# Side-chain changes in a minibinder against a Kentron UPF0102 protein

Target sequence: MPPGERGARAERAAEDYLRGKGMKTLARNHRCKFGEIDLILGENASDGSITIIFVEVRFRGNPRFGTGAESVDYRKRQRIIMAARHYLQQNPTLRDKPCRFDIVSISPRRKNGNDDICWIPAAFEA

Starting binder sequence: MSRVSVEDVDRLADRALELIDERGEEALSAEQVLRIFDYLMAARAGDEEAFRAAEAMLDEAEQ

Predicted complex (target, then binder):
């Protein structure tokens, strides 16, 4: 499978997973010169407020590095944060809403063929 | 009348991105990165003072 198709499948799996948690997709693959966001979702609280959730989707094919904490290095974090700020500037009604950054890690399961999904809410802060 | 082109802003943005990639938090704190980003966006919209502010921050960080 071409690498771009693997990434797209991982993003769809992550999106489906998070929608199953009650979130609604706001955007996919938001890009600017400074970086990109794989998924942007909204989560409504019972009081009608919305939290904006910026999601980095990771495909973990190498178990050698799968035992440590899920992290995004400083360089990648800054690019994600800048892309998120770009999104909010283009969507001013969302600019003052609370937001957070989540990671969804997709790992293939060796025996069953179904992917393993690890959701890390609030994985890093702006 | 603007003296700063979009190409000028893109070159300054490339400087910022290279500095972040090469030296990371030692050159620019997370707060400084966001401030530079805001200045670059304003500069792209024609704000020459914002361009100069971003330029000055990068000049200082590169020292």
């Amino acid at each position: 499978m071409p690498p771009g198709e693997r990434g797209a499948r991982a993003e769809r799996a992550a999106e489906d997973y998070l929608r199953g948690k009650g979130m609604k997709t706001l955007a996919r693959n938001h890009r600017c010169k400074f970086g990109e966001i794989d998924l942007i979702l909204g989560e409504n609280a019972s009081d009608g407020s919305i939290t904006i959730i910026f999601v980095e989707v990771r495909f973990r094919g190498n178990p050698r590095f799968g035992t440590g904490a899920e992290s995004v290095d400083y360089r990648k974090r800054q690019r994600i944060i800048m892309a998120a700020r770009h999104y909010l500037q283009q969507n001013p009604t969302l600019r003052d809403k609370p937001c957070r950054f989540d990671i969804v890690s997709i790992s293939p399961r060796r025996k069953n063929g179904n992917d393993d999904i690890c959701w890390i809410p609030a994985a890093f802060e702006a | 009348m603007s003296r700063v082109s979009v190409e000028d802003v893109d070159r300054l943005a490339d400087r910022a991105l290279e500095l972040i990639d090469e030296r990371g938090e030692e050159a620019l704190s997370a707060e400084q990165v966001l401030r530079i980003f805001d200045y670059l966006m304003a500069a792209r919209a024609g704000d020459e003072e914002a361009f100069r502010a971003a330029e000055a921050m990068l000049d200082e960080a590169e020292q």

The target is UPF0102 protein BECKTC1821D_GA0114238_101334 from unclassified Candidatus Kentron. The site combines a loop carrying Lys33 and Phe34 with a helical stretch from Tyr74 to Gln89. It offers nonpolar surface at Phe34, Tyr74, Ile81 and Met82, and positive charge at Lys33, Arg75, Arg79 and Arg85. The 63-residue binder meets it with its first two helices and the loop between them.

All structures and binding outcomes here are predicted, and none is measured. Each round alters the template, meaning the best design so far, and is judged against it.

## Round 1: p.Asp38Glu and p.Phe51Met

Binder Asp38, in helix 2, lies against target Arg85 and forms a salt bridge with it, while binder Phe51, in helix 3, has no consistent target contact. Predicted affinity is lower with the two changes, and neither is kept. The model cannot place the variant reliably. The longer glutamate may fit the salt bridge poorly, or methionine may support the binder's fold less well.

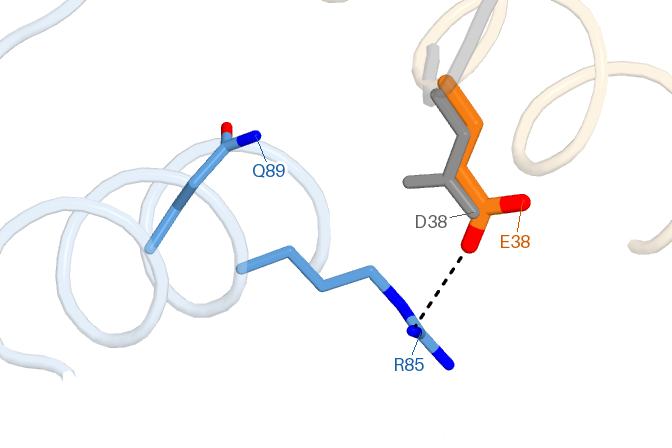
The p.Asp38Glu change near target Arg85 and Gln89, with the old side chain in gray, the new one in orange and target residues in blue. Here and below, any dashes link polar atoms that lie close in one sampled model; the text counts only contacts that most of the models share.

## Round 2: p.Leu17Phe and p.Glu25Ala

Leu17 in binder helix 1 touches target Phe34 and Arg79, and Glu25 in the binder's loop rests against target Tyr74. The pair comes out behind in the prediction, so the template stands. No dependable binding geometry emerges. A rigid ring may crowd the space that leucine fills, and alanine may be too short to reach the tyrosine.

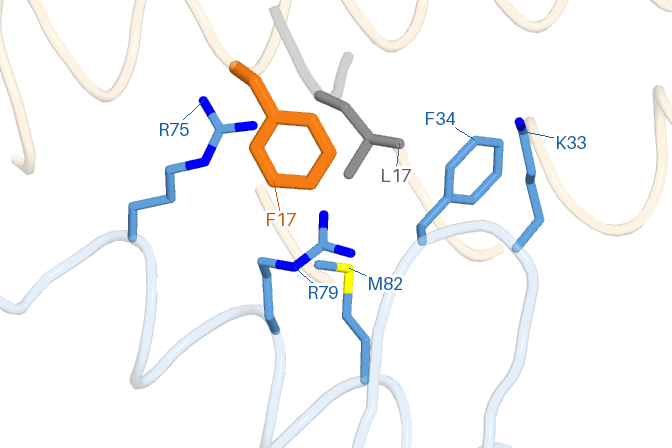
Binder p.Leu17Phe among target Lys33, Phe34, Arg75, Arg79 and Met82.

## Round 3: p.Asp10Ser

Binder Asp10, in helix 1, sits against target Lys33. With serine here the design is far less likely to bind, by the model, and is dropped. Its position on the target is uncertain. Although the aspartate is not modelled in a salt bridge, its negative charge plausibly helps hold this end of the helix near the lysine.

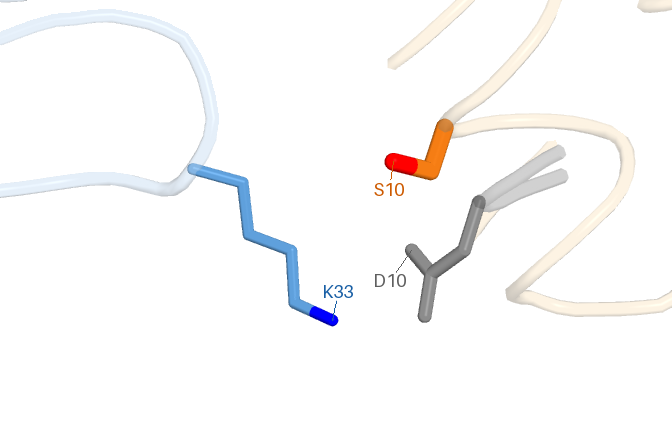
Binder p.Asp10Ser beside target Lys33.

## Round 4: p.Leu17Val and p.Glu25Ala

Valine replaces binder Leu17, which contacts target Phe34 and Arg79, and alanine again replaces binder Glu25, next to target Tyr74. The combination is predicted to destabilize the complex greatly and is discarded. Its contacts cannot be assigned. Since round 2 shares the alanine, valine appears less suitable than phenylalanine in this background, perhaps because it is shorter and its β-branching is unfavorable in a helix.

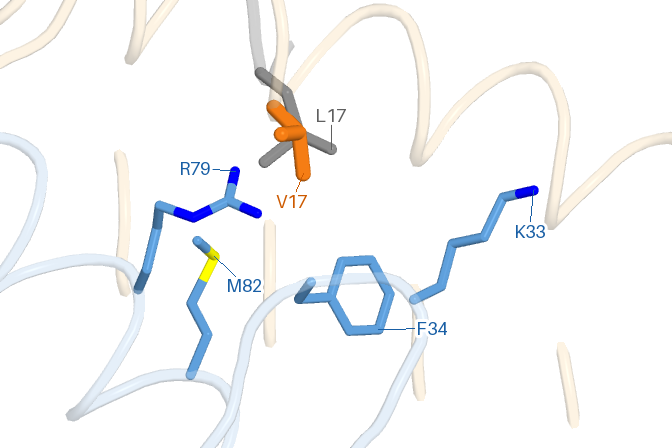
Binder p.Leu17Val with target Lys33, Phe34, Arg79 and Met82.

## Round 5: p.Asp10Tyr

Binder Asp10, the neighbor of target Lys33, becomes a large aromatic residue. Predicted affinity is much lower, and aspartate stays. The model settles on no clear arrangement. Small serine and bulky tyrosine both fare badly, which suggests that the lost charge matters more than size.

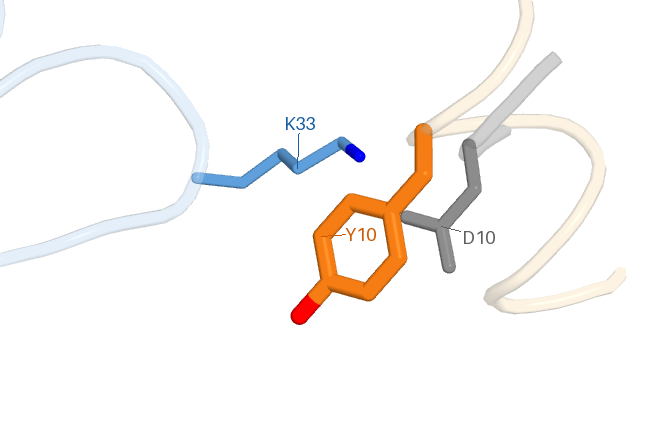
Binder p.Asp10Tyr beside target Lys33.

## Round 6: p.Ala13Ser and p.Asp21Arg

In helix 1, binder Ala13 nestles against target Lys33 and Phe34. Binder Asp21 makes a backbone hydrogen bond with target Arg75 and a salt bridge with target Arg79. This variant falls far behind in the prediction and is set aside. Its placement is unreliable. Arginine would likely be repelled by the target's arginines, and serine adds a hydroxyl at a nonpolar contact, so either change could be responsible.

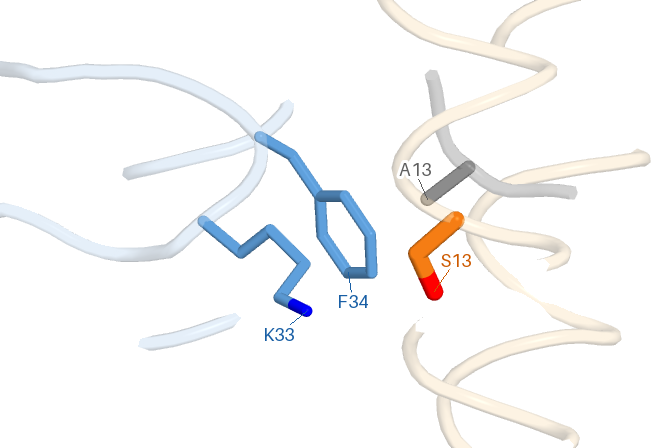
Binder p.Ala13Ser next to target Lys33 and Phe34.

## Round 7: p.Leu34Asp and p.Phe37Ile

In helix 2, binder Leu34 touches target Ile81, and binder Phe37 spans target Phe34, Met82, Arg85 and His86. The model rates the variant far less likely to bind, leaving the template in place. No trustworthy complex results. Burying a carboxylate against isoleucine is probably costly, as is losing a broad aromatic face, but this round cannot separate the two.

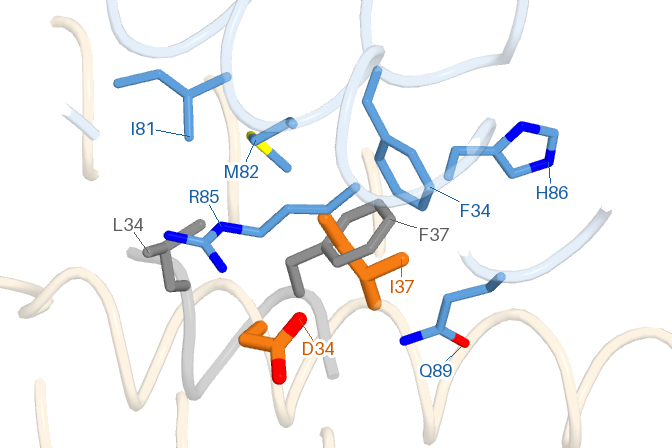
Binder p.Leu34Asp and p.Phe37Ile with target Phe34, Ile81, Met82, Arg85, His86 and Gln89.

## Round 8: p.Arg3Asn

Arg3, in the binder's N-terminal loop, makes no lasting contact with the target. Predicted affinity is higher with asparagine, which enters the template. The new residue has no regular target partner either, so contacts do not explain the gain. Removing a positive charge may help against a basic site.

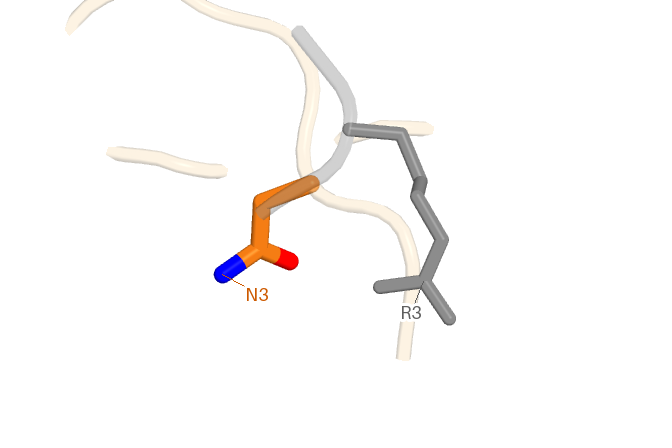
Binder p.Arg3Asn, with no target residue close enough to be drawn.

## Round 9: p.Glu25Phe

Binder Glu25 leans on target Tyr74 from the loop between the helices. Phenylalanine is predicted to destabilize the complex severely and is not adopted. The binding mode becomes uncertain, giving no evidence that the rings stack. Glutamate may suit this loop because it is well solvated and complements the site's charge.

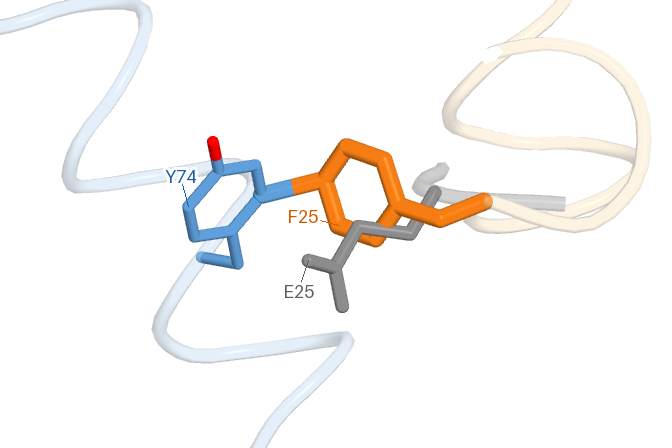
Binder p.Glu25Phe near target Tyr74.

## Round 10: p.Ile20Leu and p.Arg52Ala

In the current template, Ile20 of binder helix 1 touches target Arg75, while Arg52 of binder helix 3 has no persistent target contact. The pair comes out far ahead in the prediction, and both changes are carried forward. Binder Leu20 lies against target Tyr74 and Gln78, and binder Ala52 stays off the interface. Leucine may fit better and favor the helix, while losing arginine may ease repulsion from the site. Neither change can be credited alone.

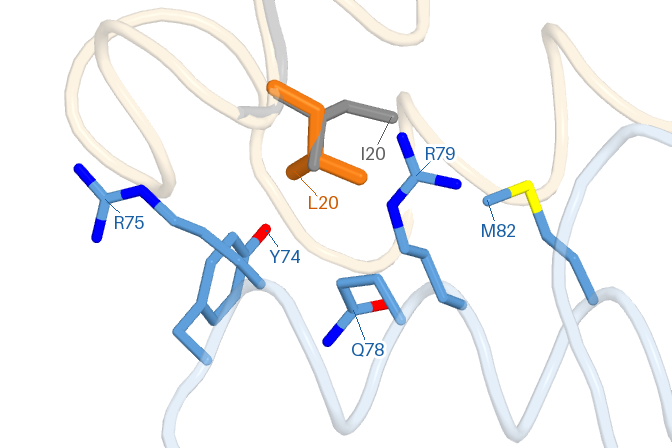
Binder p.Ile20Leu among target Tyr74, Arg75, Gln78, Arg79 and Met82.

## Round 11: p.Phe37Asp

Binder Phe37 now contacts target Phe34, Met82, Arg85, His86 and Gln89. Aspartate makes the design much less likely to bind, by the model, so phenylalanine remains. The variant has no well-defined docking position. Any attraction to target Arg85 apparently cannot repay the loss of a ring that links the target's loop and helix.

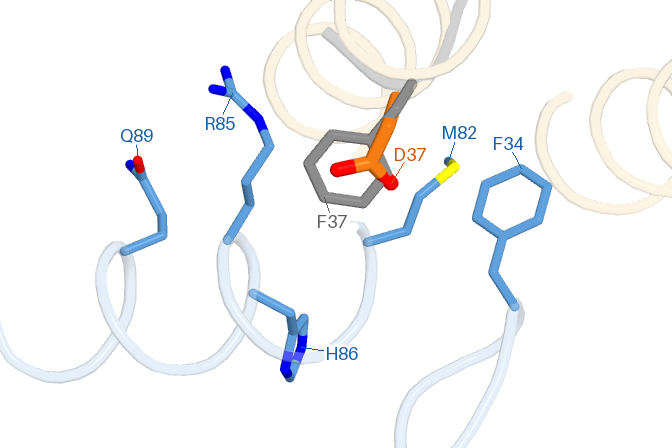
Binder p.Phe37Asp with target Phe34, Met82, Arg85, His86 and Gln89.

## Round 12: p.Arg11Glu and p.Met41Leu

Binder Arg11, in helix 1, lacks a stable target contact, whereas binder Met41, in helix 2, touches target Phe34. Together the changes give far lower predicted affinity, and both are dropped. The modelled interface is too uncertain to read. Branched leucine may not reproduce methionine's flexible reach, or glutamate may disturb an already acidic helix. Making the binder more negative is evidently no guarantee of improvement.

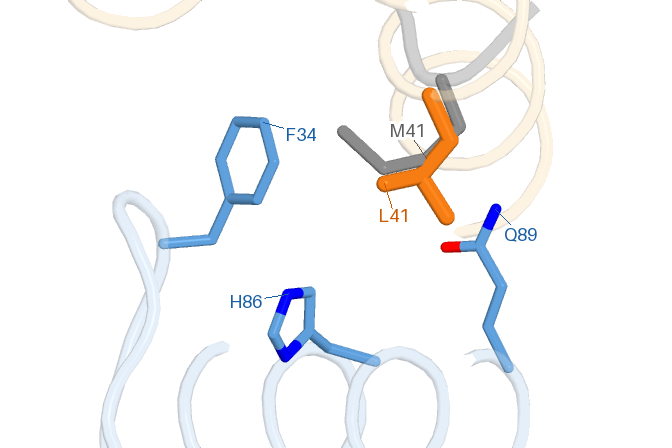
Binder p.Met41Leu near target Phe34, His86 and Gln89.

## Round 13: p.Ala16Leu and p.Ala27Gly

Neither Ala16 in binder helix 1 nor Ala27 in the following loop engages the target consistently. The two changes are predicted to stabilize the complex, and both join the template. Binder Leu16 reaches target Phe34, and binder Leu20 gains a backbone hydrogen bond with target Arg75. Binder Gly27 has no steady partner on the target. Added nonpolar packing is a plausible cause, although glycine may also let the loop settle differently.

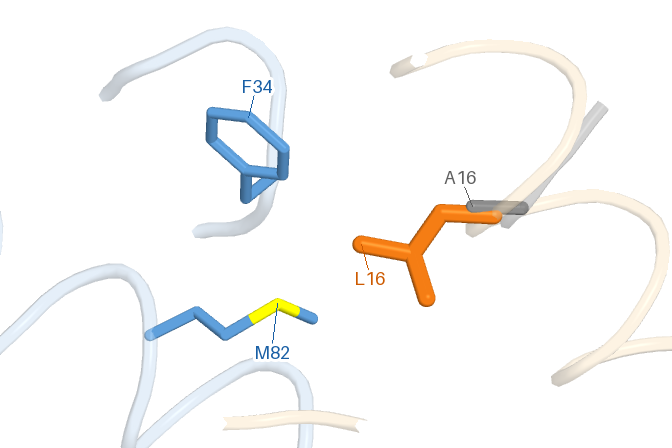
Binder p.Ala16Leu with target Phe34 and Met82.

## Round 14: p.Ala30Ser

Ala30, at the start of binder helix 2, forms a backbone hydrogen bond with target Tyr74. Serine comes out about level in the prediction, and the template keeps alanine. The backbone bond persists, and serine adds a hydrogen bond to target Gln78. That bond may merely replace ones that both groups would otherwise make with water.

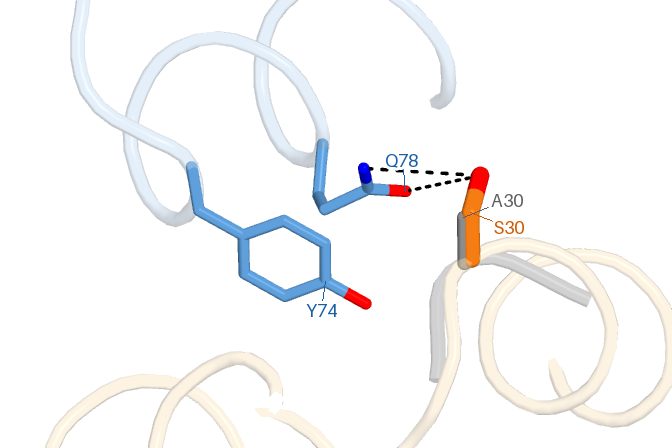
Binder p.Ala30Ser beside target Tyr74 and Gln78.

## Round 15: p.Leu16Phe

Binder Leu16 rests on target Phe34. Predicted affinity is essentially unchanged with phenylalanine, so leucine is retained. The ring touches target Met82 as well as Phe34, but binder Leu20 loses its packing against target Arg75. The gain and the loss may offset each other.

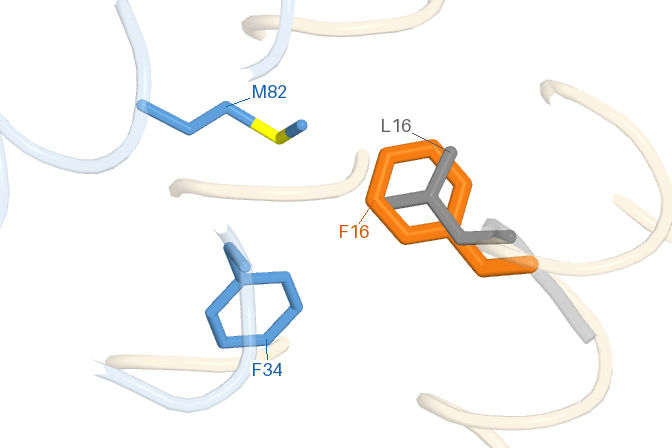
Binder p.Leu16Phe with target Phe34 and Met82.

## Round 16: p.Leu28Tyr and p.Leu40Tyr

Leu28 in the binder's loop makes a backbone hydrogen bond with target Tyr74, and Leu40 in binder helix 2 contacts target Phe34. The double tyrosine variant lands far behind in the prediction and is rejected. Both tyrosines preserve those contacts, and binder Met41 gains one with target His86. However, binder Ser29 and Ala30 lose their backbone hydrogen bonds with target Tyr74, and binder Val33 parts from target Met82. One or both larger rings probably shift the binder out of its close fit.

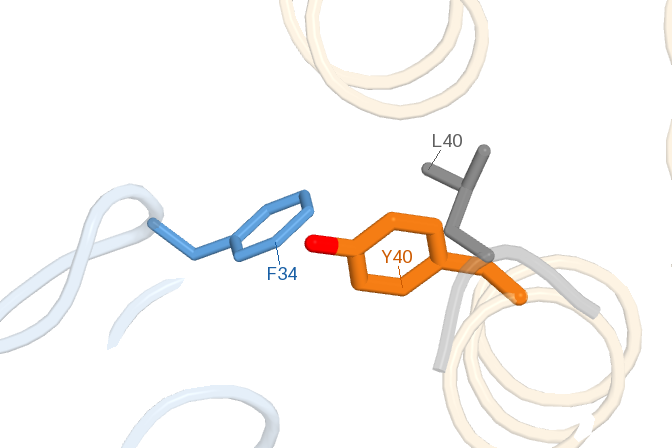
Binder p.Leu40Tyr next to target Phe34.

## Round 17: p.Phe37Ile

Binder Phe37 lies against target Phe34, Met82, Arg85 and His86, and this time isoleucine is the only change. Predicted affinity is far lower, and the template stands. Isoleucine keeps the other contacts but misses target His86, and binder Met41 loses touch with target Phe34. Hydrophobicity alone seems insufficient here: together with the aspartate result, this points to the ring's reach and flat shape.

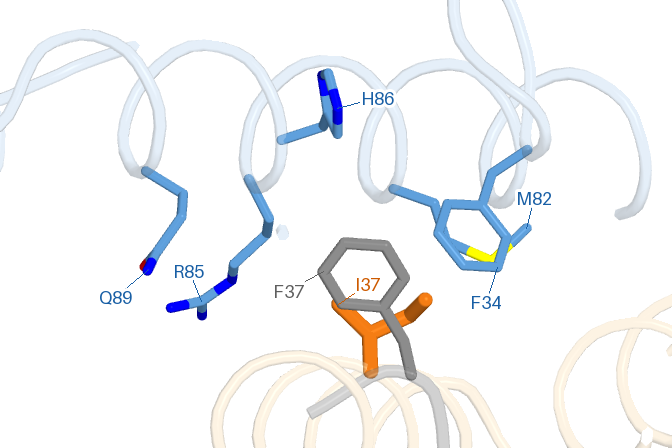
Binder p.Phe37Ile among target Phe34, Met82, Arg85, His86 and Gln89.

## The resulting design

Best binder sequence: MSNVSVEDVDRLADRLLELLDERGEEGLSAEQVLRIFDYLMAARAGDEEAFAAAEAMLDEAEQ

This design carries p.Arg3Asn, p.Ala16Leu, p.Ile20Leu, p.Ala27Gly and p.Arg52Ala. By the model it is far more likely to bind than the starting design, and its interface is predicted with confidence.

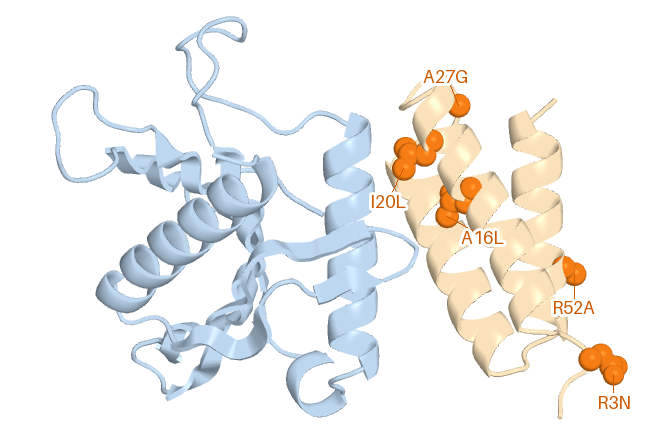
The whole final complex, with the target in pale blue, the binder in pale orange and side chains that differ from the start as orange spheres.

## What this target wants from a binder

The predictions favor a nonpolar cluster around target Phe34, built from binder Ala13, Leu16, Leu17, Phe37, Leu40 and Met41. The aromatic ring at binder position 37 is the best supported part of it, while position 16 accepts leucine or phenylalanine. Binder Val33 and Leu34 extend the packing to target Met82 and Ile81, respectively. At target Tyr74, the favored arrangement has leucine at binder position 20 and backbone hydrogen bonds from binder residues 28 to 30.

Around this core, the predictions favor acidic side chains. Binder Asp14, Asp21 and Asp38 pair with target Lys33, Arg79 and Arg85, respectively. Binder Glu25 and Asp10 are also preferred over the replacements tried, although Asp10 makes no steady contact in the final complex.

The clearest things to avoid, by the model, are isoleucine or aspartate at binder position 37, loss of the acid at 10, and phenylalanine at 25. Paired changes argue less directly against tyrosine at binder positions 28 and 40, positive charge at 21, polar residues at 13 and 34, and reshaping the side chains at 17, 38 and 41.